The target is a DUF4183 domain-containing protein from Bacillales, and the sequence used here may be just one domain of it. Its site is made largely of strands, one near the N-terminus and others further along the chain, bordered by loops and short helical turns.

Target sequence: MKPIQTQAAISVPPTGCPLIFPGISDDVKPLNVLKAQTYTYFTLADENKRLYTDDDELKAYGKLGILDPQCVSYYNLYINGILQPESIYQVKKGCLWLRSKDLPLKGTVISLQFILIYF

Starting minibinder, 66 residues: GLSVAERRREAIEEGLATLRRLRAARDSLGLEDPILLKPQRRPDGSFRPRIIIWAKDPEAARRILQ

A model of the two together, with the target as the first chain:
């Protein structure tokens, strides 16, 4: 069955997308295997707070901040370990905006996981 | 229905044949531009496979697409 909706396009990567990309080269030459890299931004919820930025990152766990969505394949938001639907938040470089009616309690762990899938 | 993650996985799997063809074309041309699989969410909640060739020189990379 042919994938009717597969699109391929050429893009120049945004400046500052180096962080997920050196491809891993081991002792064995990679064959026909997709590569994946991940980075997770961690923060803690605060009362009535909707906007989270690079400055809110828990420095013990990372320093790259909220990556530009143009630099990754996709991302997942977890609140208290529970995957959130994309309709209730928005991600831009350096910014996570929660749009849900109910906000997480202060101290709840928020994890924004970025995934890059490539050859 | 399927969860968002399951729909996204289906789109990734759907795009694999195209991704492999483009990788072969890139390699035969001696190019090293990364080829990304970026599932695109559609308004109806489904995903389609989207493939992006990250090119330093877009003119040269156009040959990968033919």

No binding has been measured, and every structure and outcome described here is a computed prediction.

The starting binder has two helices and two strands. Its first strand makes backbone hydrogen bonds with target Ser73, Ile117 and Phe119, and its second pairs with the target from Gln7 to Ser11. The first helix reaches target Thr6, Tyr74 and Phe119, while the second covers target Ile10. Every mutation is made in the binder, and each mutant is built on and compared with the incumbent, the best design so far.

## Mutant 1

Relative to the incumbent, leucine in place of Glu14 with arginine in place of Pro39 seems to disfavor complex formation. Glu14 only grazes target Ile4 and Thr6, whereas Pro39, in the first strand, rests on target Ser73 and Tyr74. The mutant has no reliable pose. A long, charged arginine may be a poor substitute for that compact ring, but the two mutations cannot be separated.

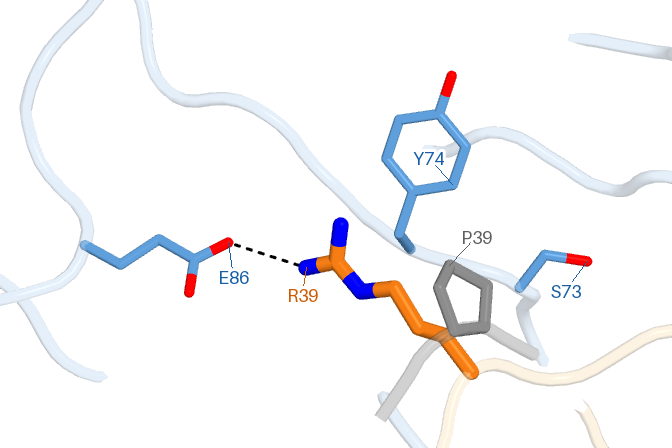
Arginine in place of binder Pro39 near target Ser73, Tyr74 and Glu86, with the old side chain gray, the new one orange and target residues blue. Only one of the repeated predictions is pictured each time, with dashes for its possible hydrogen bonds; the discussion ignores those that don't recur across predictions.

## Mutant 2

No effect on affinity is expected from serine in place of Thr18 with glutamine in place of Arg48. Serine, in the first helix, still packs against target Thr6. In the second strand, glutamine trades the arginine's hydrogen bond to target Gln7 for simple packing. Neither that bond nor the threonine methyl appears essential, and the incumbent stays.

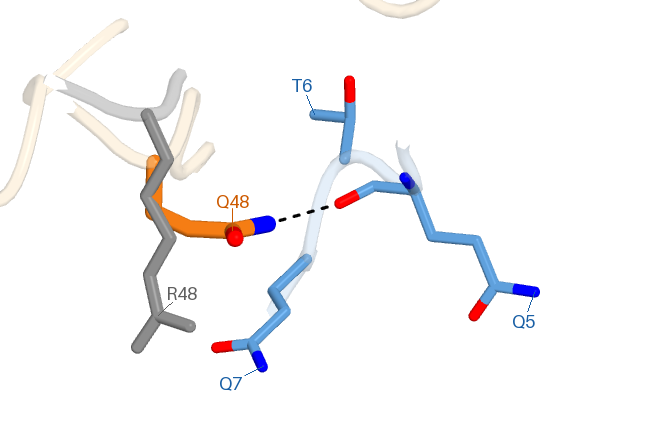
Glutamine in place of binder Arg48, beside target Gln5, Thr6 and Gln7.

## Mutant 3

Asparagine in place of Leu36 with glutamate in place of Arg41 is likely a setback. Both sit in the first strand, where Leu36 packs against target Leu116 and Arg41 lies at the edge of contact with target Glu86. The mutant cannot be placed with confidence. Either a polar amide at a hydrophobic contact or an acid near another acid could be responsible.

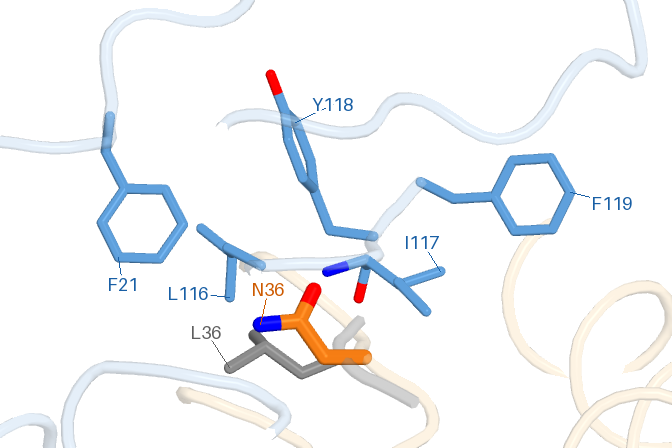
Asparagine in place of binder Leu36, laid onto the earlier pose near target Phe21 and Leu116 to Phe119.

## Mutant 4

Tyrosine in place of Arg8 is predicted to destabilize the complex. From the first helix, the arginine lies against target Tyr74, hydrogen-bonds to target Asn76 and forms a salt bridge with target Glu86. Tyrosine has neither its charge nor its flexibility, which may explain why no dependable pose emerges.

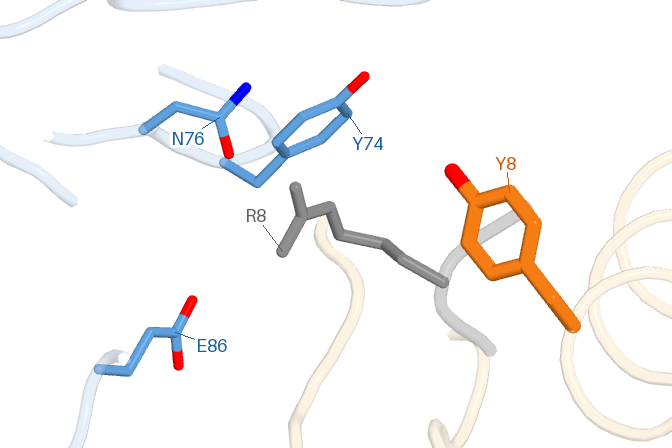
Tyrosine in place of binder Arg8, laid onto the earlier pose near target Tyr74, Asn76 and Glu86.

## Mutant 5

Tyrosine in place of Lys38 with methionine in place of Leu65 seems to disfavor complex formation relative to the incumbent. Lys38, in the first strand, donates hydrogen bonds to the backbone of target Pro69 and Val72 and packs against target Ser73. Leu65, in the second helix, covers target Ile10. The mutant's pose is uncertain. A tyrosine ring would struggle to mimic the lysine's amino group, though this pair alone cannot assign the loss.

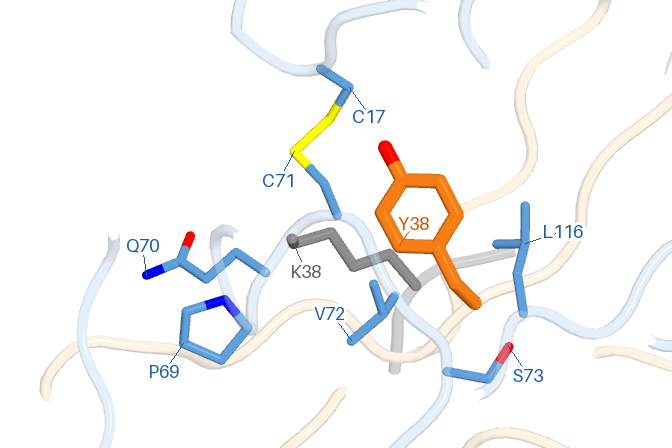
Tyrosine in place of binder Lys38, beside the target stretch from Pro69 to Ser73.

## Mutant 6

The predicted effect on affinity of tyrosine in place of Leu19 is detrimental. This first-helix leucine packs against target Leu34 and Phe119, and the mutant has no convincing pose. The hydrophobic patch may lack room for a ring, or may not accommodate a hydroxyl.

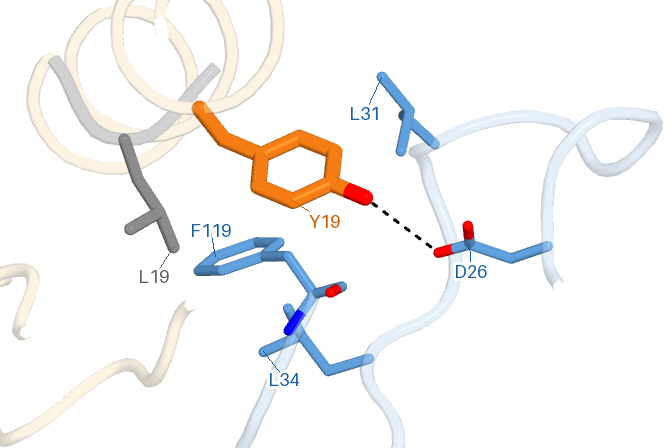
Tyrosine in place of binder Leu19, near target Leu31, Leu34 and Phe119.

## Mutant 7

Phenylalanine in place of Leu19 with tyrosine in place of Leu36 is likely a step backward. The leucines contact target Leu34, Phe119 and Leu116, and with aromatics there the pose is unresolved. Two different rings at position 19 have now accompanied a loss, suggesting a size limit, although the second mutation clouds that inference.

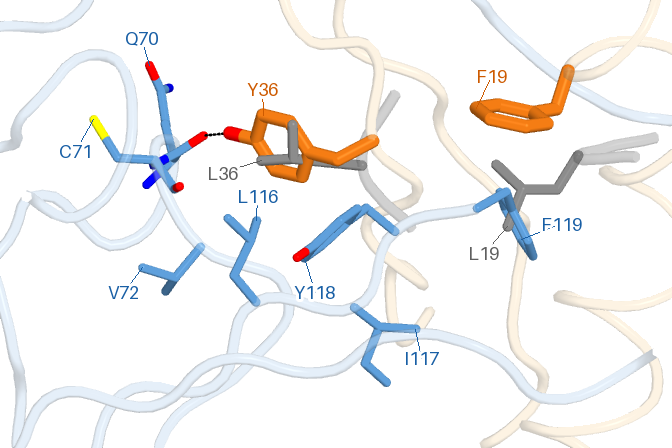
Tyrosine in place of binder Leu36 and phenylalanine in place of Leu19, with target Gln70 to Val72 and Leu116 to Phe119.

## Mutant 8

Glutamate in place of Gln40 with methionine in place of Leu65 is predicted to stabilize the complex, and this mutant becomes the incumbent. Position 40, in the first strand, makes no lasting target contact before or after. Methionine keeps the contact with target Ile10 and also reaches target Ala8, while binder Lys38 loses its bond to target Pro69. The longer, flexible side chain may cover the target strand better, though the glutamate could contribute. Methionine's presence here also points to the Lys38 mutation as the likelier problem in mutant 5.

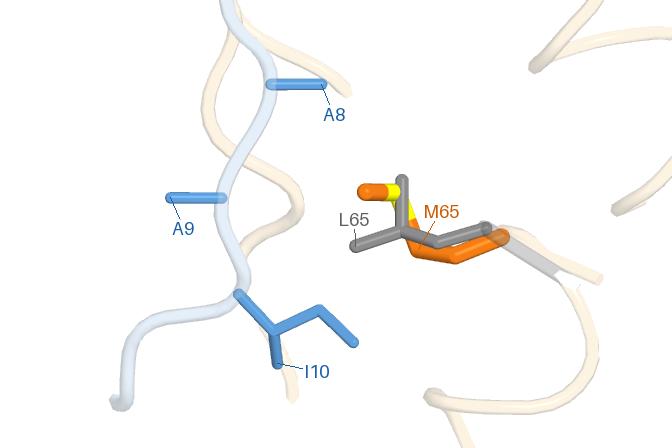
Methionine in place of binder Leu65, beside target Ala8, Ala9 and Ile10.

## Mutant 9

Relative to the incumbent, tyrosine in place of Leu22 seems to disfavor complex formation strongly. The leucine, in the first helix, only brushes target Ala8, yet the mutant has no reliable pose. So faint a contact does not explain the loss; the ring may disturb the binder's own packing.

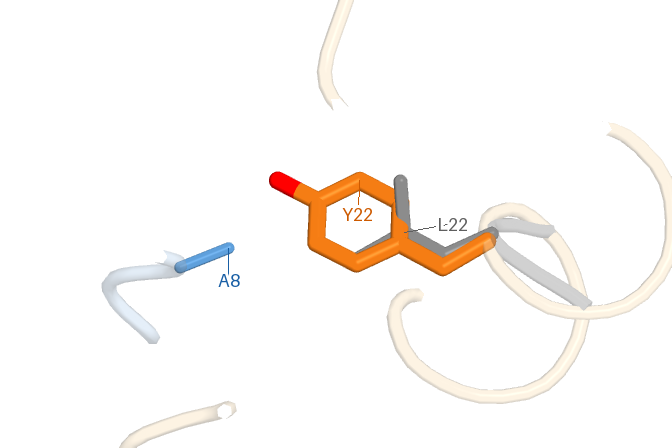
Tyrosine in place of binder Leu22, laid onto the earlier pose near target Ala8.

## Mutant 10

The expected effect on affinity of arginine in place of Glu13 with proline in place of Ala17 is beneficial, and both are carried forward. Neither first-helix position holds a target contact in either design, but binder Lys38 gains a hydrogen bond to the backbone of target Gln70. Proline usually bends or breaks a helix, so an indirect adjustment is possible, but the contacts leave the cause open.

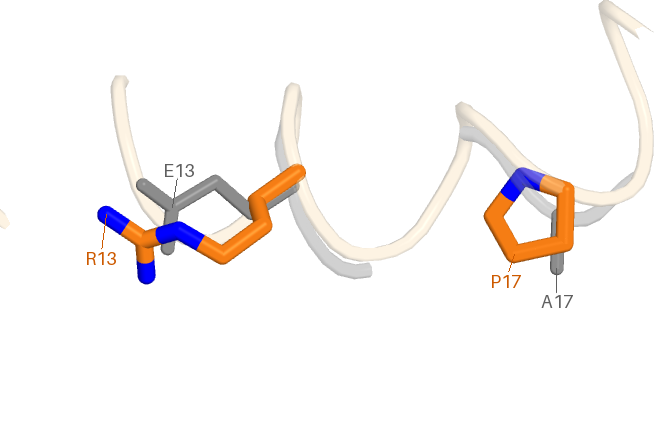
Arginine in place of binder Glu13 and proline in place of Ala17, with no target residue close enough to draw.

## Mutant 11

Leucine in place of Glu32 is likely an improvement, and it joins the incumbent. It removes a negative charge from the loop before the first strand. Neither side chain touches the target consistently, so the contacts offer no explanation.

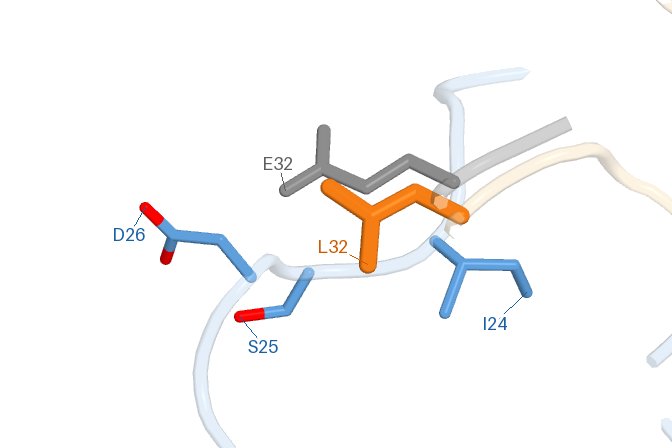
Leucine in place of binder Glu32, with target Ile24, Ser25 and Asp26.

## Mutant 12

Valine in place of Arg41 with asparagine in place of Pro58 is predicted to destabilize the complex. In the incumbent, Arg41 now forms a salt bridge with target Glu86, which valine cannot make. Pro58, in the second helix, packs against target Val12, whereas asparagine merely skims target Ile10. The binder shifts, gaining contacts with target Cys71, Val72 and Tyr118 but losing others with target Thr6, Leu116 and Phe119. Either mutation could account for the decline.

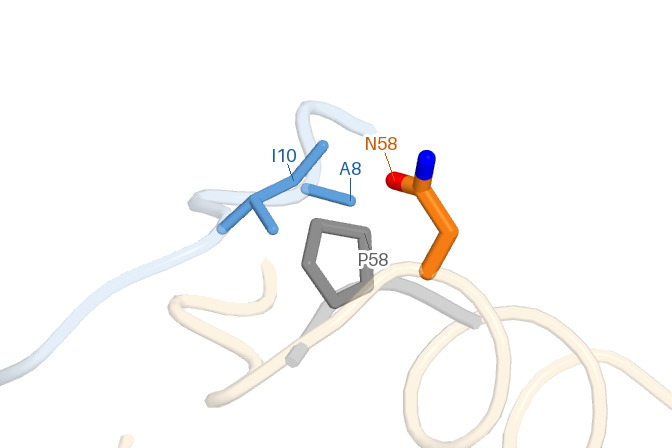
Asparagine in place of binder Pro58 near target Ala8 and Ile10, with the old binder laid onto the new pose.

## Mutant 13

Tyrosine in place of Arg23 with glutamate in place of Lys56 seems to disfavor complex formation strongly compared with the incumbent. In the first helix, tyrosine keeps the arginine's packing on target Phe119 and adds target Lys29, but gives up a hydrogen bond to target Asn32. Loop position 56 loses a faint touch on target Pro13. The pose moves, breaking binder Arg26's bond to the backbone of target Phe119 and pulling the second strand off target Thr6. These losses may outweigh the new packing.

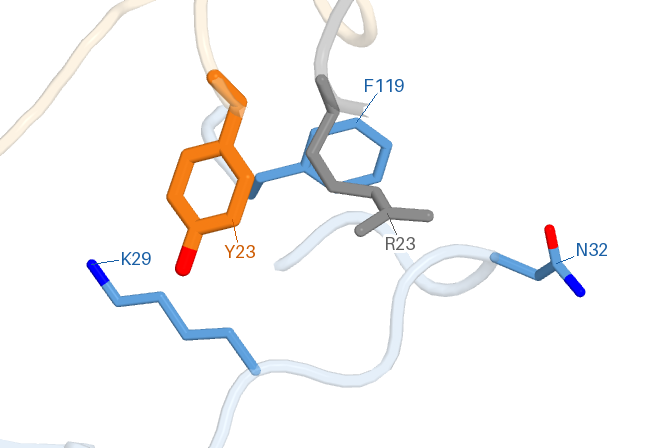
Tyrosine in place of binder Arg23, near target Lys29, Asn32 and Phe119.

## Mutant 14

The predicted effect on affinity of valine in place of Thr18 with leucine in place of Ile51 is highly detrimental. Both original residues pack against target Thr6. Ile51, in the second strand, also contacts target Ala8 and pairs with the backbone of target Gln7 and Ala9. No trustworthy pose remains. Leucine lacks isoleucine's strand-favoring β-branch, and valine lacks the hydroxyl that the tolerated serine retains, so either could matter.

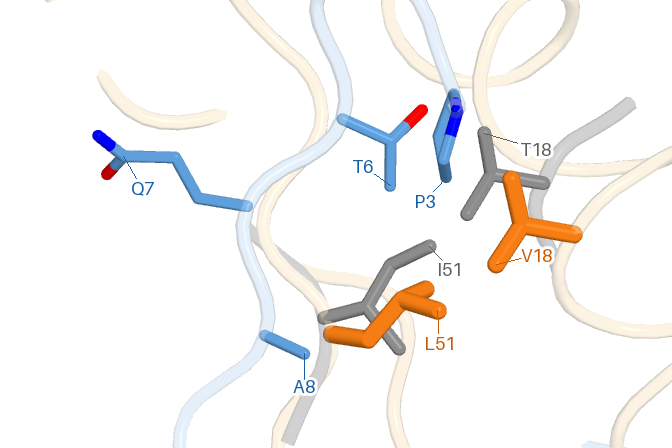
Leucine in place of binder Ile51 and valine in place of Thr18, with target Pro3, Thr6, Gln7 and Ala8.

## Mutant 15

Alanine in place of Lys38 is likely a major setback. The lysine hydrogen-bonds to the backbone of target Gln70 and Val72 and packs against target Ser73, all of which alanine scarcely reaches. The binder slides and picks up some packing elsewhere, but its Arg26 loses the bond to target Phe119 and its Arg41 the salt bridge with target Glu86. Together with mutant 5, this suggests that the lysine's reach and amino group anchor the pose.

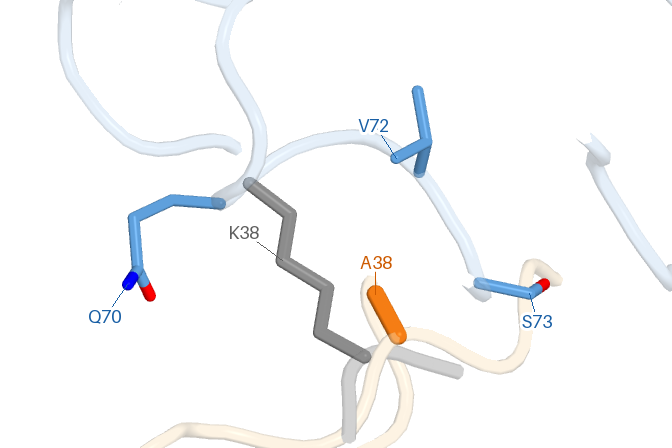
Alanine in place of binder Lys38 near target Gln70, Val72 and Ser73, with the old binder laid onto the new pose.

## Mutant 16

Alanine in place of Glu14 with methionine in place of Leu16 is predicted to stabilize the complex, giving a new incumbent. Both first-helix positions go from marginal contact to packing, alanine against target Ile4 and methionine against target Phe119. Binder Pro34 gains target Tyr118, and binder Leu36 moves from target Leu116 to Cys71 and Val72. Binder Arg8 loses its bond to target Asn76, and Arg20 leaves target Phe119. Better hydrophobic coverage plausibly explains the gain, which belongs to the pair.

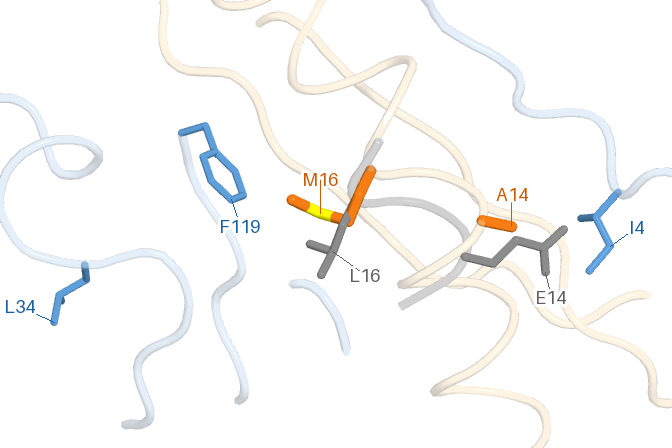
Methionine in place of binder Leu16 and alanine in place of Glu14, with target Ile4, Leu34 and Phe119.

## Mutant 17

Relative to the incumbent, phenylalanine in place of Arg26 with serine in place of Leu37 seems to disfavor complex formation strongly. In the first helix, phenylalanine cannot donate the arginine's hydrogen bond to the backbone of target Phe119. Serine, in the first strand, keeps the backbone bonds to target Ser73 and Ile117 and still touches the latter, though with less hydrophobic surface. The pose shifts, shedding contacts with target Gln5, Ile10 and Cys71. Either mutation may contribute.

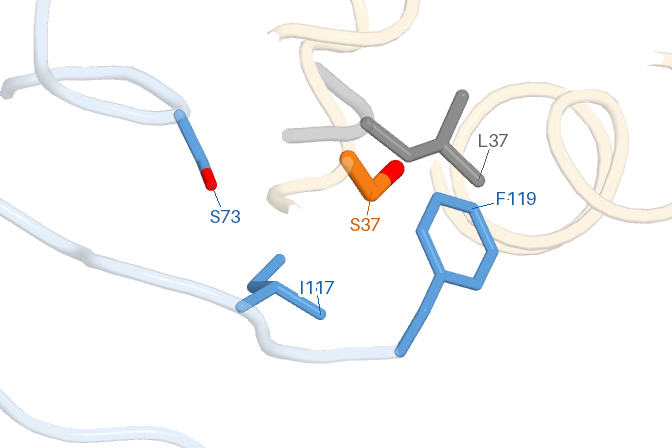
Serine in place of binder Leu37 near target Ser73, Ile117 and Phe119, with the old binder laid onto the new pose.

## The final design

Mutant 16 is the best overall, with a confidently modelled interface and a large predicted gain over the start. It carries Arg13, Ala14, Met16, Pro17, Leu32, Glu40 and Met65.

Final sequence: GLSVAERRREAIRAGMPTLRRLRAARDSLGLLDPILLKPERRPDGSFRPRIIIWAKDPEAARRIMQ

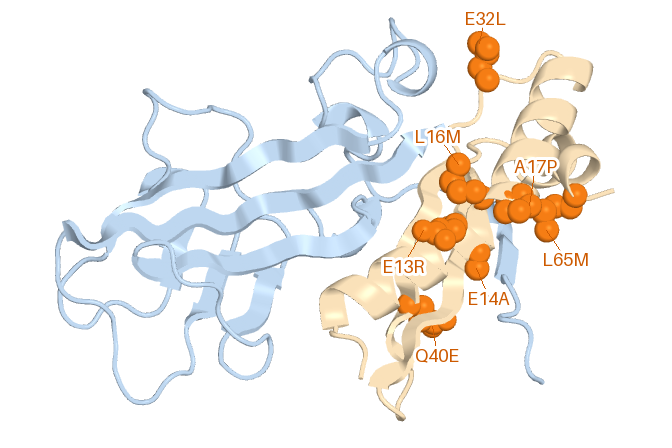
The final complex, with the target pale blue, the binder pale orange and side chains that differ from the start as orange spheres.

The predictions favor a binder that pairs backbones with the target in two places: binder Ile35 and Leu37 with target Phe119 and Ile117, and binder Pro49, Ile51, Ile53 and Ala55 with target Gln7 to Ser11. Around these strands they favor aliphatic packing, with binder Met16 and Leu19 on target Phe119, Leu36 on target Cys71, Val72 and Tyr118, Met65 on target Ala8 and Ile10, and Ala14 on target Ile4. Binder Pro39, Pro58 and Trp54 add ring contacts, though the tryptophan is untested.

The predictions also favor long, positively charged side chains, most clearly binder Lys38 against the target backbone around Val72 and Arg8 beside target Tyr74. Paired mutations give weaker support for keeping binder Arg23, Arg26 and Arg41, while positions 18 and 48 tolerate serine and glutamine. The main things to avoid are shortening Lys38 and putting aromatic rings in place of the binder's interface leucines, lysine or arginines, since every mutant with a new aromatic is predicted to fare worse.